# Shaping a minibinder against a UspA domain

The target is a UspA (universal stress protein A) domain-containing protein from Nitrospirota, and the sequence shown may be just one domain of it.

Target sequence: MSTEQTVCPLNRHVLIAVDGSENSDRAVAYMVCMLGNVSGVQVTLLNIISIPPEDYFHTPEEESKWIEEHEHASIAAVRRHTEQLVAGGIPVASIAPVIRQGRFRSIAETILDELRKSGAGTIVVGRRGISRKEEFIYGSTSSKLLHAIKASAAMWVVE

The site combines a helix face, the edge of a neighboring strand and nearby loop residues. Against it sits a helical minibinder of 88 residues.

Starting binder: GSYEEYEEEMKEELKEKLEEYEKSPDYNPDPAQAPINIIKVILILYHDKLSKEELAKIGDELLEKLKKRYPNLSEKLEEAWEEYKKGR

The predicted pose of the binder on its target:
């Protein structure tokens, strides 16, 4: 005799956009708290290096140094968040670190591009934090994401 | 810590994580991607121990170990690895 179960239609691939801030730390910690013991979770850990326009730099050497410094900082931030995921029980094989570097029209559009590429069903982002005495509404990136993802993915905004 | 010590540690970590993965396969629609993820994470965890050039060299060595372990995936592994290198 066999028993049929309804298969959960929601995929378990989560895209977490991180920038190395304390807000990103909280977003990763929240995801681990909620999903760390769920089997089959896949995580894309996305960091974006948005290179300033060319006229921001006085020389090509200044641009190269800027990129090198930001690459180093981004890898260190992704390392820290990867360590959080591993400590939270996410298998190493299930963590896809992704660093996107380029001149992007918007951070939100770049995140949406990665969502489409990965097929993730959930986007996790941190709310920009303020002092303990104040909170403020998300910046334009979170608002753009909410308008664009509609029914294609769930969005977790972590305070 | 020396290059040779870290290289050996990273090779042992790869073997250990691949054995863990093989015992409890995760949901992953691209079977070459899970082994590549293991290399990517290992390289990130050691980024402050080695130079960029040393990490690139070890990364290529770890890829060759994957190709030996999963010869039926060799082309997909190479493709995924080259795509990862382009995205950095």
């Amino acid at each position: 005799m066999s028993t049929e179960q309804t298969v959960c239609p929601l995929n378990r691939h989560v895209l977490i956009a991180v920038d190395g801030s304390e807000n990103s730390d909280r977003a990763v910690a929240y995801m681990v708290c909620m999903l760390g013991n769920v089997s089959g979770v896949q995580v894309t850990l996305l960091n974006i290096i948005s290179i300033p326009p060319e006229d921001y730099f006085h020389t090509p050497e200044e641009e190269s140094k800027w990129i090198e410094e930001h690459e180093h900082a981004s890898i260190a931030a992704v390392r820290r968040h990867t360590e959080q995921l591993v400590a939270g029980g996410i298998p190493v094989a299930s963590i896809a670190p992704v660093i996107r570097q380029g001149r992007f029209r918007s951070i939100a559009e770049t995140i949406l591009d990665e969502l489409r590429k990965s097929g993730a069903g959930t986007i996790v982002v941190g709310r920009r934090g303020i002092s303990r005495k104040e909170e403020f509404i998300y910046g334009s990136t979170s608002s753009k994401l909410l308008h664009a993802i509609k029914a294609s993915a769930a969005m977790w905004v972590v305070e | 810590g020396s290059y040779e010590e870290y290289e050996e540690e990273m090779k042992e970590e790869l073997k250990e994580k691949l054995e863990e993965y093989e015992k409890s396969p995760d949901y992953n629609p691209d079977p070459a991607q899970a082994p590549i993820n293991i290399i990517k994470v290992i390289l990130i965890l050691y980024h402050d121990k080695l130079s960029k050039e040393e990490l690139a060299k070890i990364g290529d060595e770890l890829l060759e170990k994957l190709k030996k372990r999963y010869p039926n995936l060799s082309e997909k592994l190479e493709e995924a690895w080259e795509e990862y290198k382009k995205g950095r």

All structures and effects on binding here are a model's educated guesses, not measurements.

Initially, the binder's second helix runs from target V92 and A93, past P97, to I75 and R79, while its first helix also touches V92 and A93. Each candidate makes a few swaps in the template, meaning the best design so far. Swapped residues always belong to the binder, and target residues are labelled as such.

## 1. Y21V, I44Y, H47Y

Y21 rests on target A93, I44 on target V78, R79 and P97, and H47 on target I75. The predicted outcome of these swaps for engagement of the target is a large loss.

V21 moves to target V92, Y44 trades target R79 for I75, and Y47 stays on target I75. The binder shifts, losing contacts that include K17 with target V92 and the K52 salt bridge to target E71. The reshaped side chains may not fit the original placement together. The template stays.

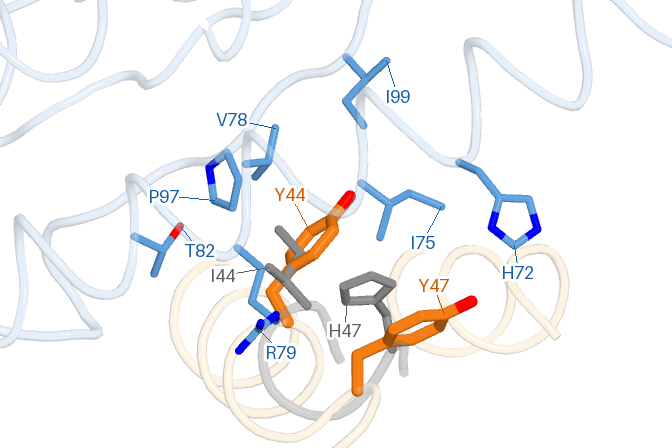
I44Y and H47Y near target I75, V78, R79 and P97, with old side chains gray, new ones orange and target residues blue. The close-ups each come from a single predicted structure, whose polar contacts are dashed; some don't hold up in repeat predictions, and the text doesn't count them.

## 2. N37V, K40Q, L45V

N37 hydrogen-bonds to the backbone of target A93 and touches A93, I95 and A96. K40 bonds to the backbone of target P97, and L45 lies against target E83. Predicted binding after these swaps is much weaker.

The model cannot place this candidate reliably. Valine has no side-chain hydrogen-bonding group, so N37V plausibly removes an anchor, though the other swaps may contribute. The template is unchanged.

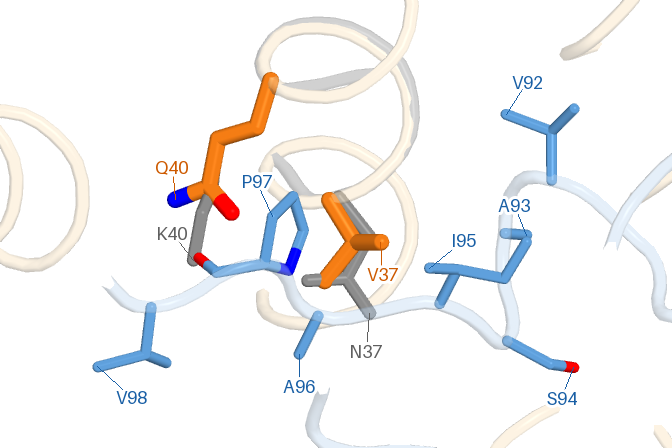
N37V and K40Q laid onto the earlier design's pose, beside target residues V92 to V98.

## 3. E13F, N28K, H47Y

E13 has no steady target contact, N28 grazes target Q42, and H47 touches target I75. This candidate's predicted affinity for the target increases.

F13 now covers target V92, and Y47 spans target H72 and I75. K28 makes no lasting contact, and D26 loses its hydrogen bond to target S94. The aromatic rings probably bury more nonpolar surface at both ends of the site. H47Y also appears in candidate 1, so its companions evidently matter. All three swaps enter the template.

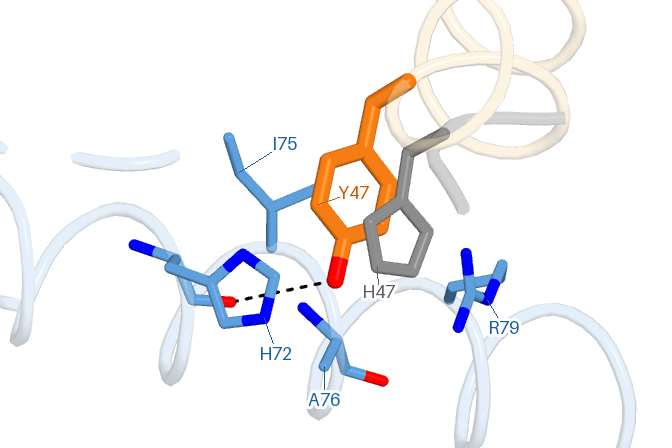
H47Y beside target H72, I75, A76 and R79.

## 4. K17A, I38H

K17 lies on target V92, and I38 on target V92 and A93. In this candidate, predicted recognition of the target is far poorer than in the template.

No dependable pose emerges. Alanine removes the hydrocarbon stretch of lysine, while histidine brings a polar ring to a nonpolar patch. Either could spoil the packing around target V92. Neither swap is kept.

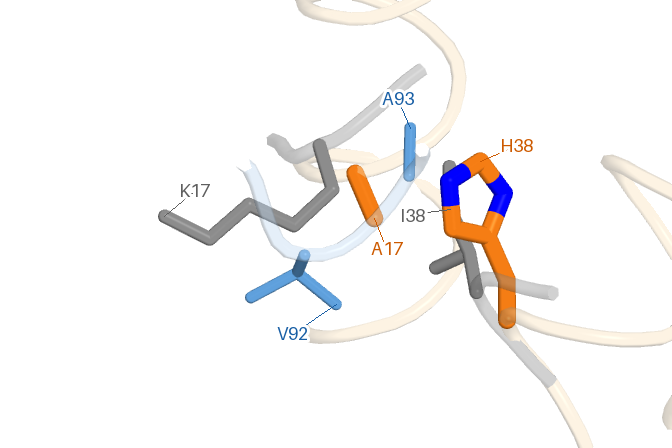
I38H and K17A next to target V92 and A93.

## 5. F13I, K52E

F13 covers target V92, and K52 forms a salt bridge with target E71. The modelled outcome for engagement is a loss.

Neither new residue holds a contact, although D26 picks up target G40 and D48 packs against target R79. Isoleucine may be too short to reach the valine, and E52 presents like charge to the target's glutamate. The template stands.

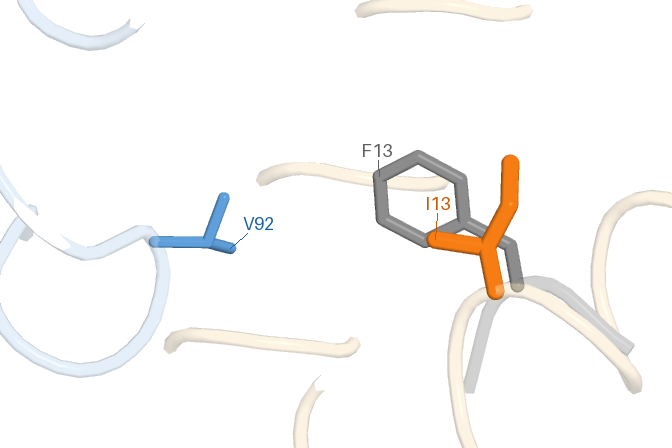
F13I beside target V92.

## 6. Y27P, K40I

In the current template, Y27 has no stable target contact, while K40 lies on target P97 and hydrogen-bonds to its backbone. Binding after these swaps is predicted to be stronger.

I40 keeps the packing without the hydrogen bond, and P27 brushes target G40. The I44 backbone gains a hydrogen bond to target R79, while V41 leaves target I95. Isoleucine may suit the nonpolar proline ring, and P27 may stiffen the binder's loop, but their effects are not separated. Both swaps join the template.

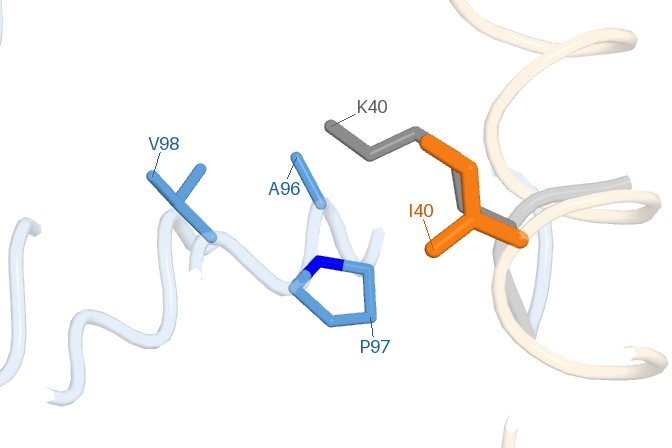
K40I beside target A96, P97 and V98.

## 7. Y3K, P27Y, P35G

Y3 and P35 make no steady target contact, and P27 only skims target G40. This candidate's computed affinity is about maintained.

K3 and G35 remain uninvolved. Y27 bonds to the backbone of target L10 and R12 and touches R12 and G40, but the bond between I44 and target R79 disappears. Gains and losses may cancel, and proline at 27 looks dispensable here. The template is retained.

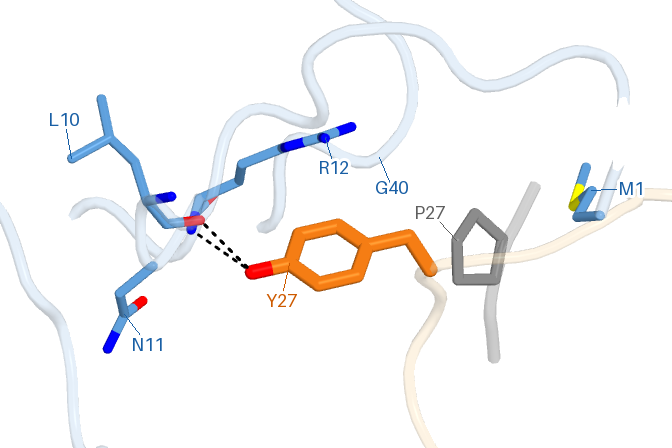
P27Y near target L10, R12 and G40.

## 8. F13Y, V41A, I44T

F13 touches target V92, V41 touches target T82, V92 and P97, and I44 touches target I75, R79 and P97. Predicted recognition is roughly equal to the template's.

Y13 and A41 only graze target V92, and I38 loses it. T44 meets target V78 and R79, keeping the backbone hydrogen bond. The contacts do not explain why thinner packing costs so little. These swaps are not adopted.

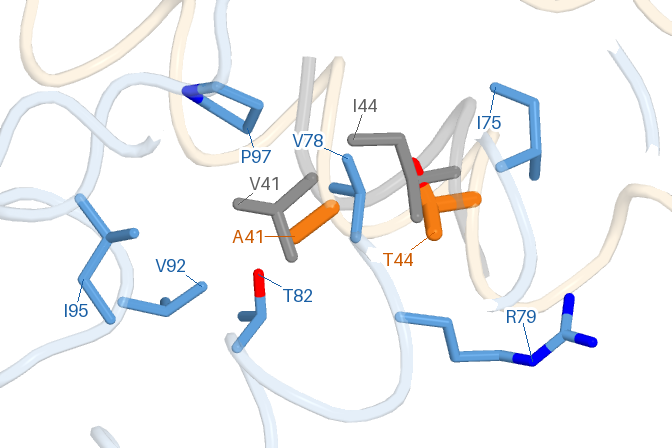
I44T and V41A near target V78, R79, T82, V92 and P97.

## 9. I44V, D48A, K52E

I44 lies across target I75, R79 and P97. D48 hydrogen-bonds to target H72 and pairs with target R79, while K52 pairs with target E71. The expected outcome for engagement is a heavy loss.

V44 still packs, on target V78, R79 and P97, but A48 merely brushes target I75 and E52 finds no steady partner. The binder shifts, and Y47 loses target H72 and I75. Since threonine is tolerated at 44, the missing charge pairs are the likelier cause. The template stays.

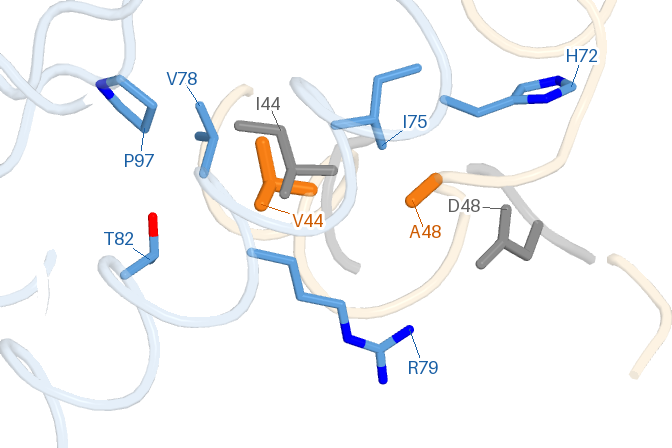
I44V and D48A near target H72, I75, V78, R79 and P97.

## 10. I40F, I44F, D48Y

I40 sits on target P97, I44 on target I75, R79 and P97, and D48 makes polar contacts with target H72 and R79. Modelled binding after these swaps is far weaker.

F40 stays on target P97, and F44 reaches target I75, V78, P97 and I99. Y48 leans on target R79 but cannot form a salt bridge, and I38 loses target V92. Removal of the acid or crowding by the rings could be responsible. Nothing is carried forward.

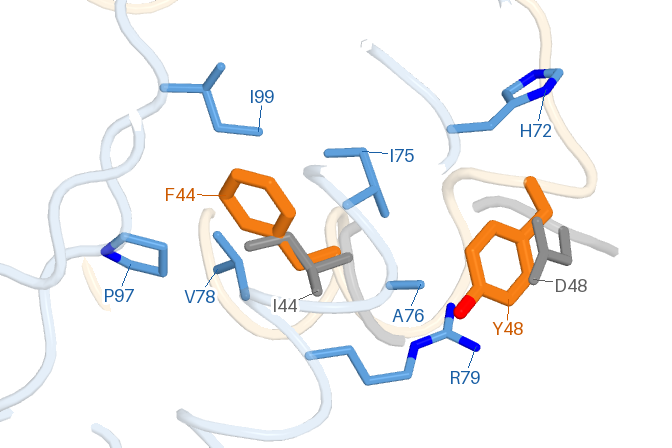
I44F and D48Y near target H72, I75, V78, R79, P97 and I99.

## 11. K17L, Y21W, R88Q

K17 touches target V92, and Y21 touches target A93. The terminal R88 pairs with target E71 and rests on target I99. This candidate's predicted affinity decreases sharply.

L17 and W21 keep their partners, but F13 loses target V92 and N37 no longer packs on target A93. Q88 gives up the salt bridge and just brushes target I99. Both the lost charge and disturbed packing near the first helix are plausible causes. The template holds.

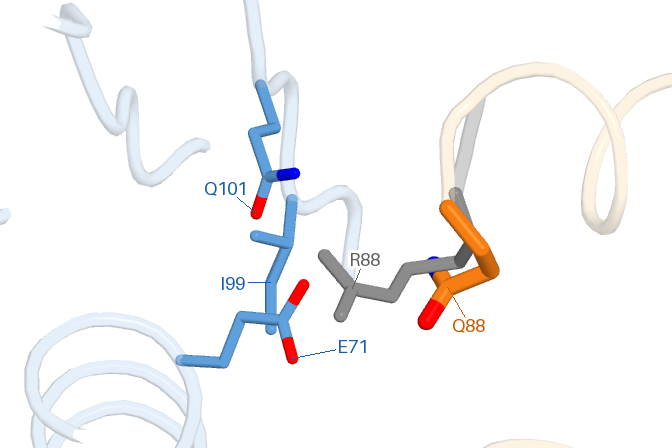
R88Q beside target E71, I99 and Q101.

## 12. F13L, Y84R

F13 covers target V92, while Y84 lightly touches target P97. Computed recognition is poorer than in the template.

R84 gains a hydrogen bond to the backbone of target P97, yet L13 has no steady contact and I44 loses its bond to target R79. Like isoleucine, leucine may lack the reach of an aromatic ring at 13, although R84 could share the blame. The template is unchanged.

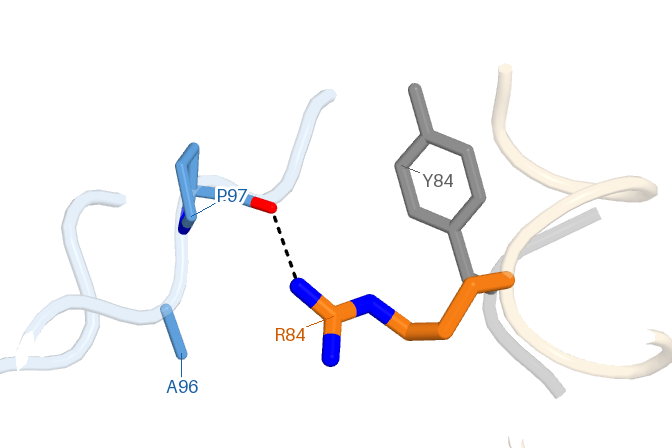
Y84R beside target A96 and P97.

## 13. K17A, P27Y

K17 rests on target V92, and P27 grazes target G40. The predicted outcome for engagement is a large loss.

Neither replacement keeps a steady contact, and N37 loses both its hydrogen bond and its packing with target A93. Because P27Y is tolerated in candidate 7, suspicion falls on K17A, also present in candidate 4. The long lysine may help seat this end of the binder. Both swaps are dropped.

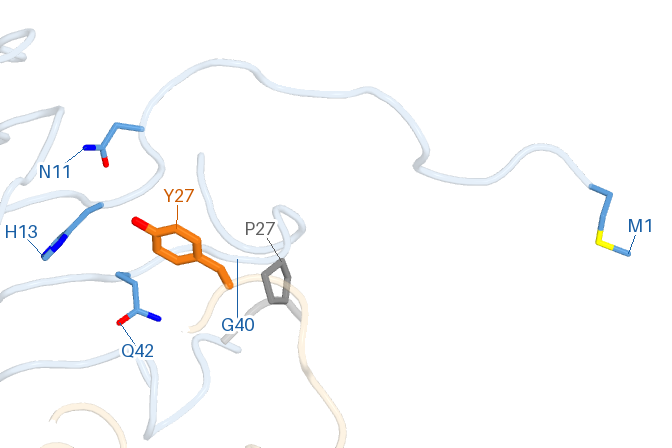
P27Y near target N11, H13, G40 and Q42.

## 14. I44F, L45N

I44 touches target I75, R79 and P97, and L45 lies against target R79. Predicted binding after these swaps is about the same.

F44 spreads over target I75, V78, P97 and I99 and retains the backbone bond to target R79, which N45 only skims. Phenylalanine can evidently fit at 44, pointing to I40F, D48Y or the combination as the trouble in candidate 10. The template is kept.

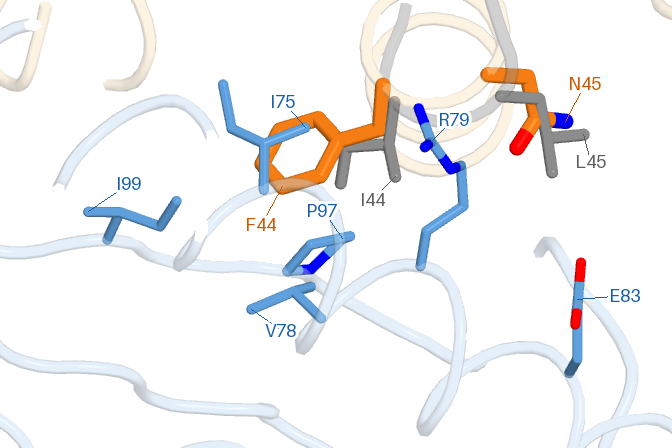
I44F and L45N near target I75, V78, R79, E83, P97 and I99.

## 15. P27A, Y47M, K52N

P27 brushes target G40, Y47 spans target H72 and I75, and K52 pairs with target E71. This candidate's expected affinity falls steeply.

M47 retains only target I75, while A27 and N52 have no steady partners. L45 moves from target R79 to E83. Losing the ring and the salt bridge together probably loosens the hold on the target helix. The template stays.

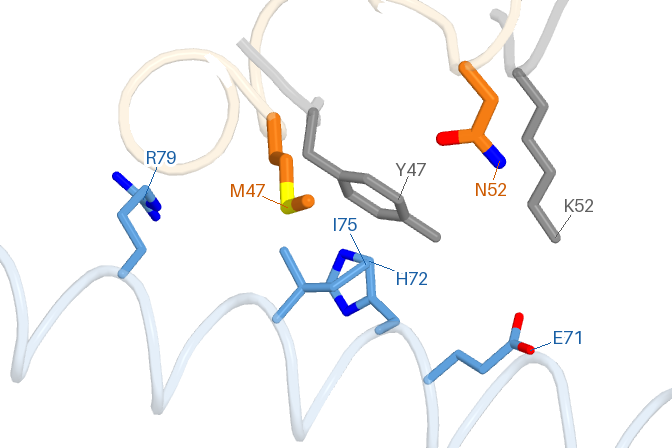
Y47M and K52N beside target E71, H72, I75 and R79.

## The resulting design

The best design is candidate 6, carrying E13F, Y27P, N28K, K40I and H47Y. It is predicted to bind better than the start, with a confidently modelled interface.

Final binder: GSYEEYEEEMKEFLKEKLEEYEKSPDPKPDPAQAPINIIIVILILYYDKLSKEELAKIGDELLEKLKKRYPNLSEKLEEAWEEYKKGR

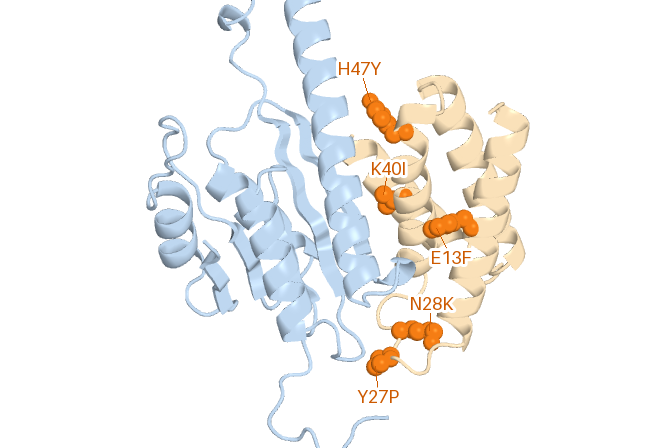
The whole final complex, with the target pale blue, the binder pale orange and side chains that differ from the start as orange spheres.

## What this target wants

Every candidate combines swaps, so preferences at single positions remain inferences. Around target V92 and A93, the predictions favor an aromatic ring at binder position 13, the long K17, and Y21 and I38 as packing partners, with N37 bonding to the target backbone. Over target P97, they favor nonpolar I40. Binder positions 41, 44 and 45 contact the middle of the site but accept some changes in size or polarity.

Along the target helix, the predictions favor Y47 across H72 and I75, together with complementary charges: binder D48 for target R79, and binder K52 and R88 for target E71. They argue against aliphatic residues at 13, alanine at 17, and combinations that remove N37 or break those salt bridges.